Designing a nanobody against a bacterial DUF2288 protein

The starting design is a 120-residue nanobody (VHH) that rests its CDR1 and CDR2 loops against a bacterial DUF2288 domain-containing protein.

Target sequence: MQDIKDKLAEDIADIEWKDLIPHSQRDAIIVVTPHLDLLDVGVAIASDNTQSVQHWISESLIYKPSAQQLSNWNAQPDTKFSTLIVQPFVLVAQSD

Starting design: EVQLVESGGGLVQPGGSLRLSCAASGFTFSNSRMSWVRQAPGKGLEWIGRIGLFDYTEYNPSLKSLVTISRDNSKNTLYLQMNSLRAEDTATYYCATSLYGGGYYGMDYWGQGTTVTVSS

A model of the two together, with the target as the first chain:
């Protein structure tokens, strides 16, 4: 657990939406709200902490982007996100 | 206790289709990472594919055109749809829960399997 957290923390990167589009096209984007720590969510997914992940989904704290969000981001491809890859998914939190 | 029970196997003619089911209990089923794996008689395990968070699916490239994985969260049931079956698809088919990396406590939970025989 701690080794996984340390490894994932090194992989957090700021990326513009234009570079995330291929991942959105394969439906791999997961949005993480500002209420959650991107790293904590990444660790839970990587560790198969199914109870925490399902709880966050049921509370709409992590979710797939809506069609409207994707449309908005495609129209503003320089929108910045903090990202963390947890294969096959890409977790994103909008930086503004 | 995690329990996985496959069903739906049987005898099917070449070119036929079959849908296998995997009834699950004892864990949070929705958005869990689950896999289908098969073992032909006298052969090793062959990974078919998996379904995970938000029902994202991934498939063995050699089987991608022949299989579809889906699930019904209201029934805690995982499905494997197989089409255009051939004799080489004769195998015991297992559903399994997959664990990330498998490193520290890399234990998969497996069903007992359901046997598919493709024969004239």
């Amino acid at each position: 657990m701690q080794d996984i957290k340390d490894k994932l923390a090194e992989d957090i990167a700021d990326i513009e939406w234009k570079d995330l589009i291929p991942h959105s096209q394969r439906d791999a984007i997961i949005v993480v709200t500002p209420h959650l720590d991107l790293l904590d969510v990444g660790v839970a997914i990587a560790s198969d902490n199914t109870q925490s992940v399902q709880h966050w989904i049921s509370e709409s704290l992590i979710y797939k982007p809506s069609a409207q969000q994707l449309s908005n981001w495609n129209a503003q491809p320089d929108t910045k996100f903090s990202t963390l890859i947890v294969q096959p998914f890409v977790l994103v939190a909008q930086s503004d | 206790e995690v329990q996985l029970v496959e069903s739906g196997g049987g005898l099917v003619q070449p070119g036929g289709s079959l849908r296998l089911s995997c009834a699950a209990s004892g864990f949070t089923f929705s958005n869990s990472r689950m896999s289908w794996v098969r073992q032909a008689p006298g052969k090793g395990l062959e990974w078919i594919g998996r379904i995970g968070l938000f029902d994202y699916t991934e498939y063995n490239p050699s089987l991608k055109s022949l299989v579809t994985i889906s699930r019904d969260n209201s029934k805690n049931t995982l499905y494997l749809q197989m089409n255009s079956l051939r004799a080489e698809d004769t195998a015991t088919y297992y559903c399994a829960t997959s664990l990330y990396g498998g490193g520290y406590y890399g234990m998969d939970y497996w069903g007992q399997g359901t046997t598919v025989t493709v024969s004239s």

Numbering is sequential along each chain, not by an antibody scheme. All structures and binding effects here are computed and would need confirming by experiment.

In CDR2, binder L53 lies against target I30, I45 and F89, and binder F54 against target I30, I57, Y63 and K64. Binder Y56 hydrogen-bonds to target R26 and, like binder E58, touches target P88. In CDR1, binder T28 meets target T50 and Q54, binder N31 hydrogen-bonds to that glutamine, and binder R33 forms a salt bridge with target D48. Each candidate makes swaps in the working design, the best binder so far.

1. Problem: Could F54K boost predicted affinity? Solution: No, it likely reduces binding. The ring lies against target I30, I57, Y63 and K64, and with lysine the binder finds no reliable placement. A charge probably suits this largely nonpolar patch poorly.

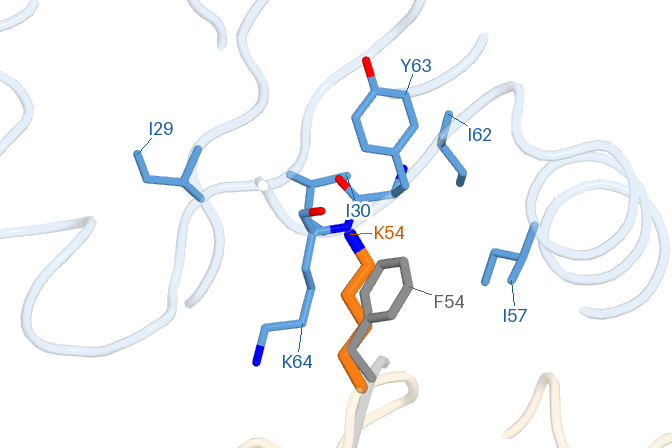
F54K on the earlier pose, with the old side chain gray, the new one orange, and target residues including I30, I57 and Y63 blue. Dashes in these pictures mark polar contacts in a single prediction; some don't hold up in repeat predictions, and the text doesn't count them.

2. Problem: Is L53R a gain or a loss for predicted binding? Solution: Seemingly a loss. Leucine nestles among target I30, I45 and F89, whereas arginine leaves the docking uncertain. Burying a charge among these greasy residues is probably costly.

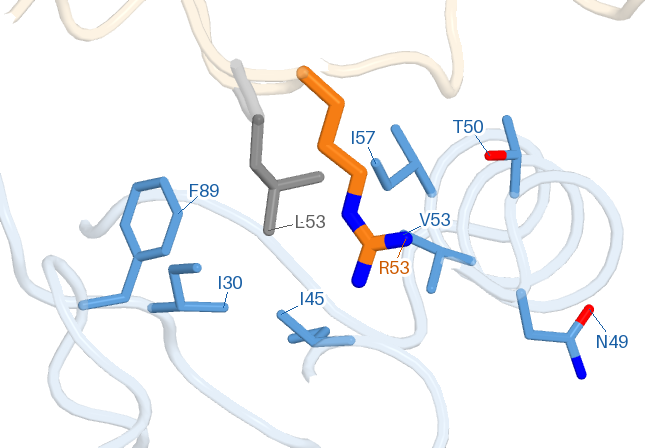
L53R on the earlier pose, near target I30, I45 and F89.

3. Problem: Does L53D+Y56H strengthen, weaken or preserve modelled binding? Solution: Weakens it, by this estimate. Leucine's nonpolar contacts are at stake, along with tyrosine's bond to target R26 and its packing against target D27, A28, P88 and F89. No dependable complex emerges, and the swaps' effects cannot be separated.

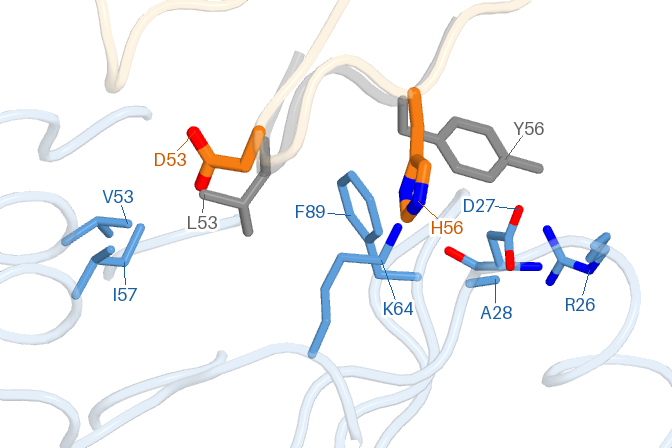
L53D+Y56H on the earlier pose, near target R26, D27 and F89.

4. Problem: Is predicted binding impaired by Y100K? Solution: Not at all; it is expected to improve. In CDR3, tyrosine grazes target S47 and D48, and lysine makes no lasting contact, so the contacts do not explain the gain. Y100K joins the working design.

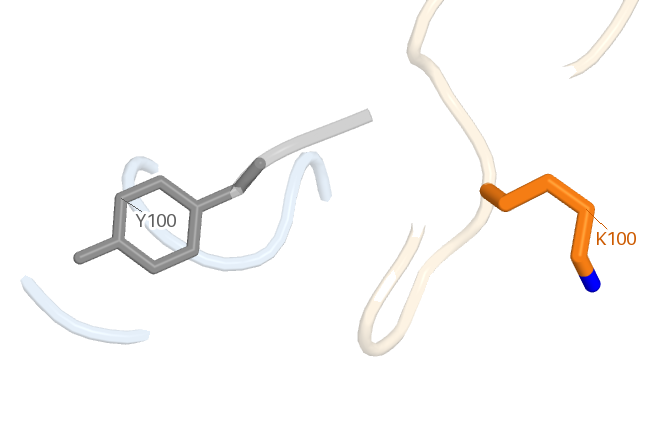
Y100K, with the old binder laid onto the new pose and no target residue near enough to draw.

5. Problem: Does S32N make this a weaker binder in the model? Solution: Yes, it is predicted to be weaker. Serine only brushes target T50, yet with asparagine the binder has no clear placement. Room for a larger side chain may be limited.

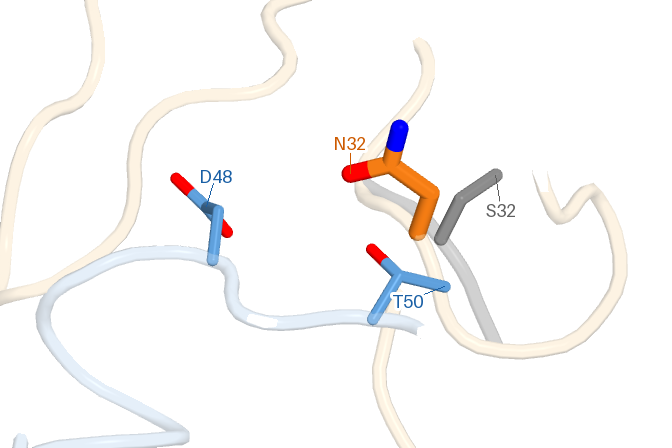
S32N on the earlier pose, near target D48 and T50.

6. Problem: Could G103L boost predicted affinity? Solution: No, it likely reduces binding sharply. Glycine has no stable target contact, and the leucine variant cannot be placed reliably. CDR3 may need glycine's small size or backbone freedom here.

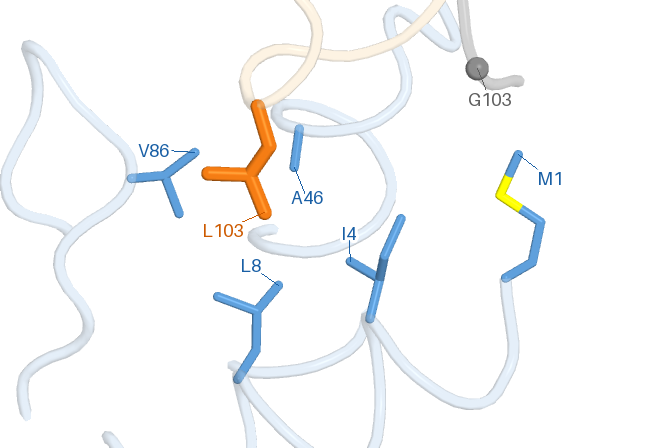
G103L on the earlier pose, near target I4, L8, A46 and V86.

7. Problem: Is T28K+L53F a gain or a loss for predicted binding? Solution: Seemingly a gain. Binder position 28 gives up target T50 but keeps target Q54, adding a backbone hydrogen bond to it. At binder position 53, the ring keeps target V53 and F89 and trades I30, I45 and I57 for T50.

Elsewhere, binder S30 gains a backbone hydrogen bond to target Q54 as binder N31 loses its bond there, and binder F54 adds target I62 and F89. Binder Y56 loses its bond to target R26, and binder E58 leaves target P88. Adjacent aromatic rings may fill the nonpolar patch better, but neither swap is tested alone. Both enter the working design.

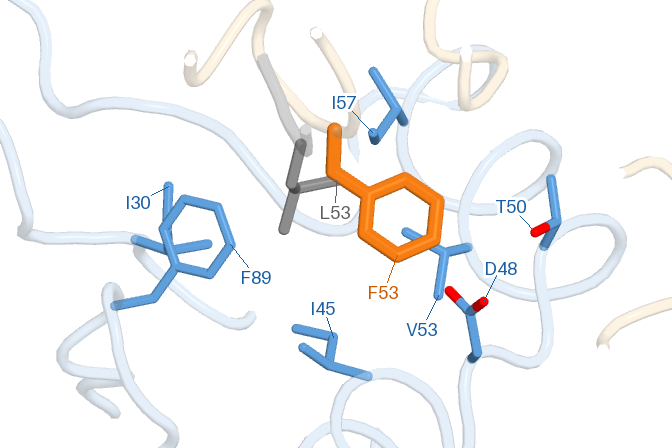
L53F among target residues including T50, V53 and F89.

8. Problem: Does F54I+G101N+G102E strengthen, weaken or preserve modelled binding? Solution: Weakens it greatly, by this estimate. Beforehand, the ring spans the nonpolar patch and both glycines skim target D48; afterward, no convincing pose appears. Lost ring packing, a stiffer loop or repulsion between acids could each contribute.

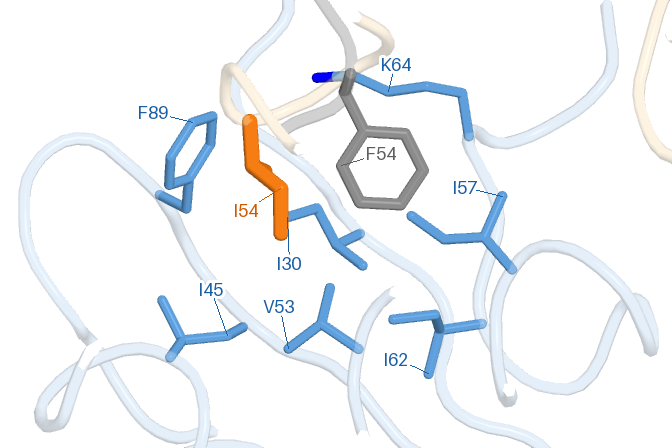
F54I among target residues including I30, I57, I62 and F89.

9. Problem: Is predicted binding impaired by R33V+S98T+Y104G? Solution: Not at all; it is greatly enhanced in the model. Valine keeps arginine's packing against target D48, while the salt bridge to that acid passes to binder R50. Binder T98 now lightly touches target D48 and T50, and position 104 still has no steady contact.

Binder F53 also reaches target D48, and binder G102 forms a backbone-to-backbone hydrogen bond with target S47. Removing bulk may let this target loop settle closer, though no single swap can take the credit. All three join the working design.

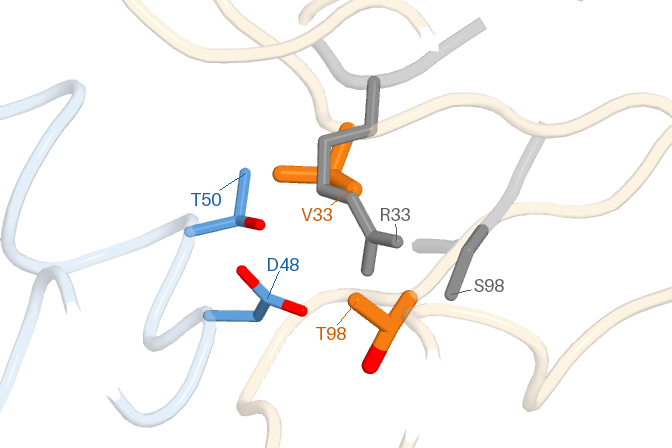
R33V+S98T beside target D48 and T50.

10. Problem: Does V33D make this a weaker binder in the model? Solution: Yes, it is predicted to be far weaker. Valine rests against target D48, and aspartate leaves the complex poorly defined. Two neighboring negative charges probably repel.

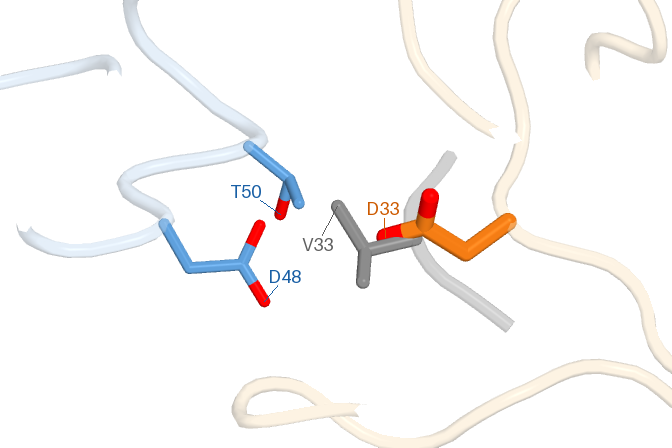
V33D beside target D48 and T50.

11. Problem: Could R50H boost predicted affinity? Solution: No, it likely reduces binding severely. The salt bridge to target D48 disappears, and binder V33 and F53 lose their hold on that residue too. Histidine, shorter and mostly neutral, probably cannot replace arginine's reach and charge.

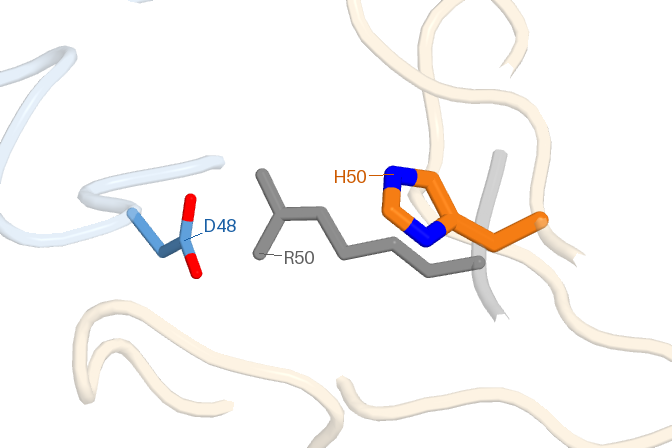
R50H beside target D48.

12. Problem: Is F54R a gain or a loss for predicted binding? Solution: Seemingly a large loss. Phenylalanine covers target I30, I57, I62, Y63, K64 and F89, while arginine yields no trustworthy pose. As with lysine, the patch appears to prefer a nonpolar ring to a flexible, charged chain.

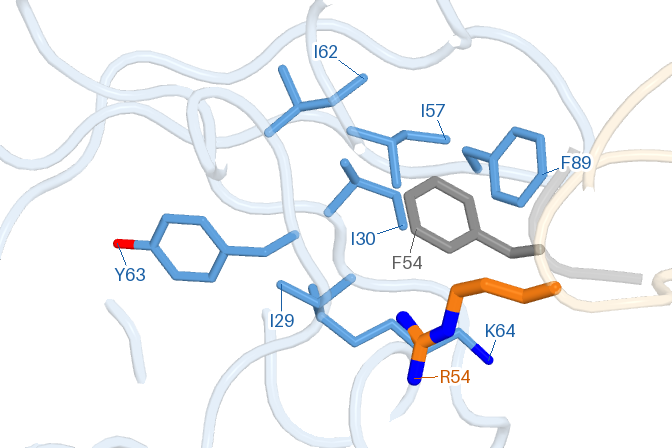
F54R on the earlier pose, near target I30, I57, I62 and F89.

13. Problem: Does G106R strengthen, weaken or preserve modelled binding? Solution: Roughly preserves it, by this estimate. Glycine's faint touch on target D48 goes, as does binder V33's packing there, and arginine finds no steady partner. The working design keeps G106.

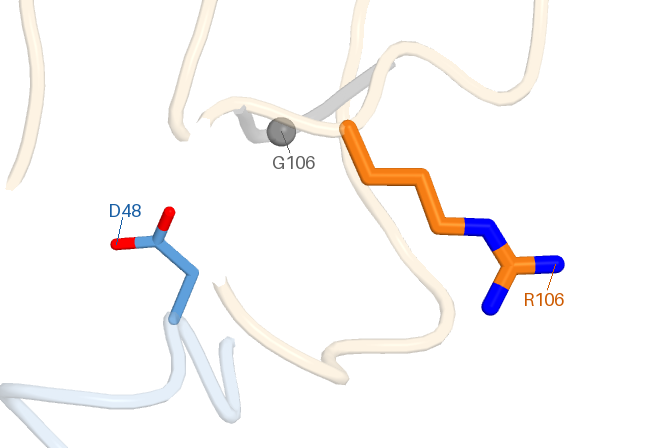
G106R beside target D48.

14. Problem: Is predicted binding impaired by V33I? Solution: No, it is expected to stay about level. Both branched, nonpolar side chains lean on target D48, so the extra carbon seems tolerated without adding much. V33 stays.

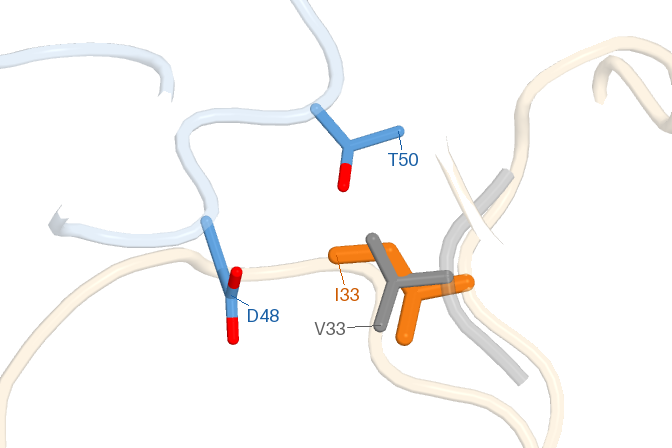
V33I beside target D48 and T50.

15. Problem: Does T57E make this a weaker binder in the model? Solution: No, it is predicted to be a stronger one. Neither side chain at this CDR2 position steadily touches the target, so direct contacts leave the gain unexplained. T57E enters the working design.

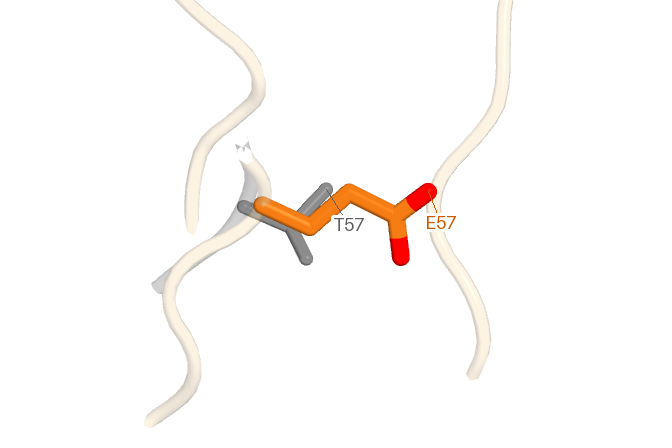
T57E, with no target residue near enough to draw.

16. Problem: Could L99N boost predicted affinity? Solution: No, it likely reduces binding greatly. In CDR3, leucine hydrogen-bonds backbone to backbone with target T50 and Q51 and lies against the latter. Asparagine keeps none of this. Binder F53 also loses target F89, binder K100 loses target Q51, and binder G101 loses its backbone bond to target D48. Leucine's side chain may hold the loop where its backbone can pair.

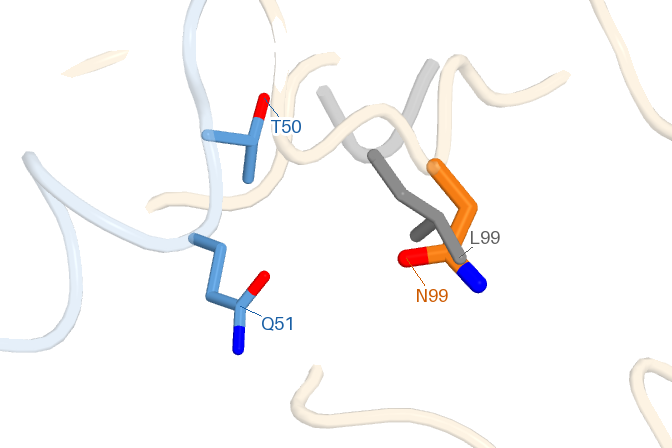
L99N beside target T50 and Q51.

17. Problem: Is F29Q a gain or a loss for predicted binding? Solution: Seemingly a heavy loss. Either residue only grazes target Q54, but binder K28 stops packing against it. Phenylalanine here commonly tucks into the nanobody's core, so glutamine may unsettle CDR1.

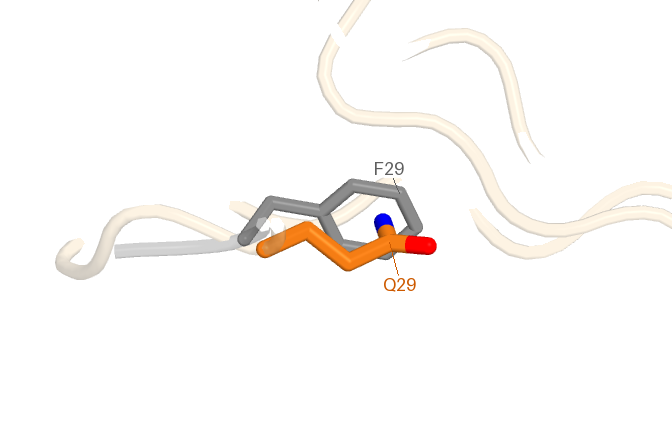
F29Q, with no target residue near enough to draw.

18. Problem: Does S32R+T98K strengthen, weaken or preserve modelled binding? Solution: Weakens it greatly, by this estimate. Arginine presses against target T50, which serine only brushes, but lysine loses threonine's backbone hydrogen bond to that residue. Binder L99 also loses its bonds to target T50 and Q51 and its packing on Q51. Either long side chain, or both, may displace CDR3.

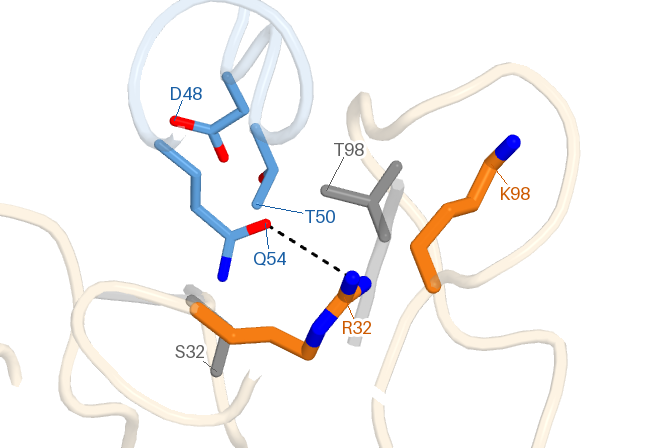
S32R+T98K beside target D48, T50 and Q54.

The best design is candidate 15, which carries T28K+R33V+L53F+T57E+S98T+Y100K+Y104G. It is predicted to bind far better than the starting design, with a confidently modelled interface.

Final design: EVQLVESGGGLVQPGGSLRLSCAASGFKFSNSVMSWVRQAPGKGLEWIGRIGFFDYEEYNPSLKSLVTISRDNSKNTLYLQMNSLRAEDTATYYCATTLKGGGGYGMDYWGQGTTVTVSS

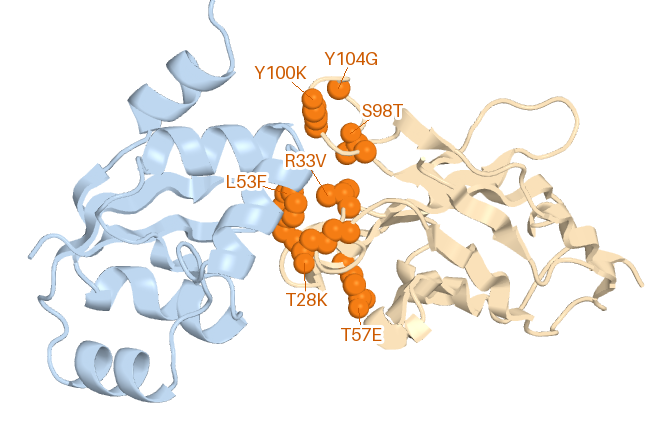
The whole final complex, with the target pale blue, the binder pale orange, and side chains that differ from the start as orange spheres.

The predictions favor aromatic side chains at binder positions 53 and 54, covering the target's nonpolar patch around I30, I45, V53, I57, I62 and F89, with binder Y56 alongside on target P88 and F89. For target D48, they favor a salt bridge from binder R50 and a nonpolar neighbor, valine or isoleucine, at binder position 33.

They also favor loops positioned for backbone hydrogen bonds: binder K28 and S30 to target Q54, and binder T98, L99, G101 and G102 to the target stretch from S47 to Q51. Keeping binder F29, S32, L99 and G103 appears to support those loop shapes. Binder E57 and K100 are favored too, for reasons that remain unclear.

The predictions argue against charge at binder positions 53 and 54, an acid at 33, histidine at 50, polar replacements at 29 and 99, and added bulk at 32 or 103.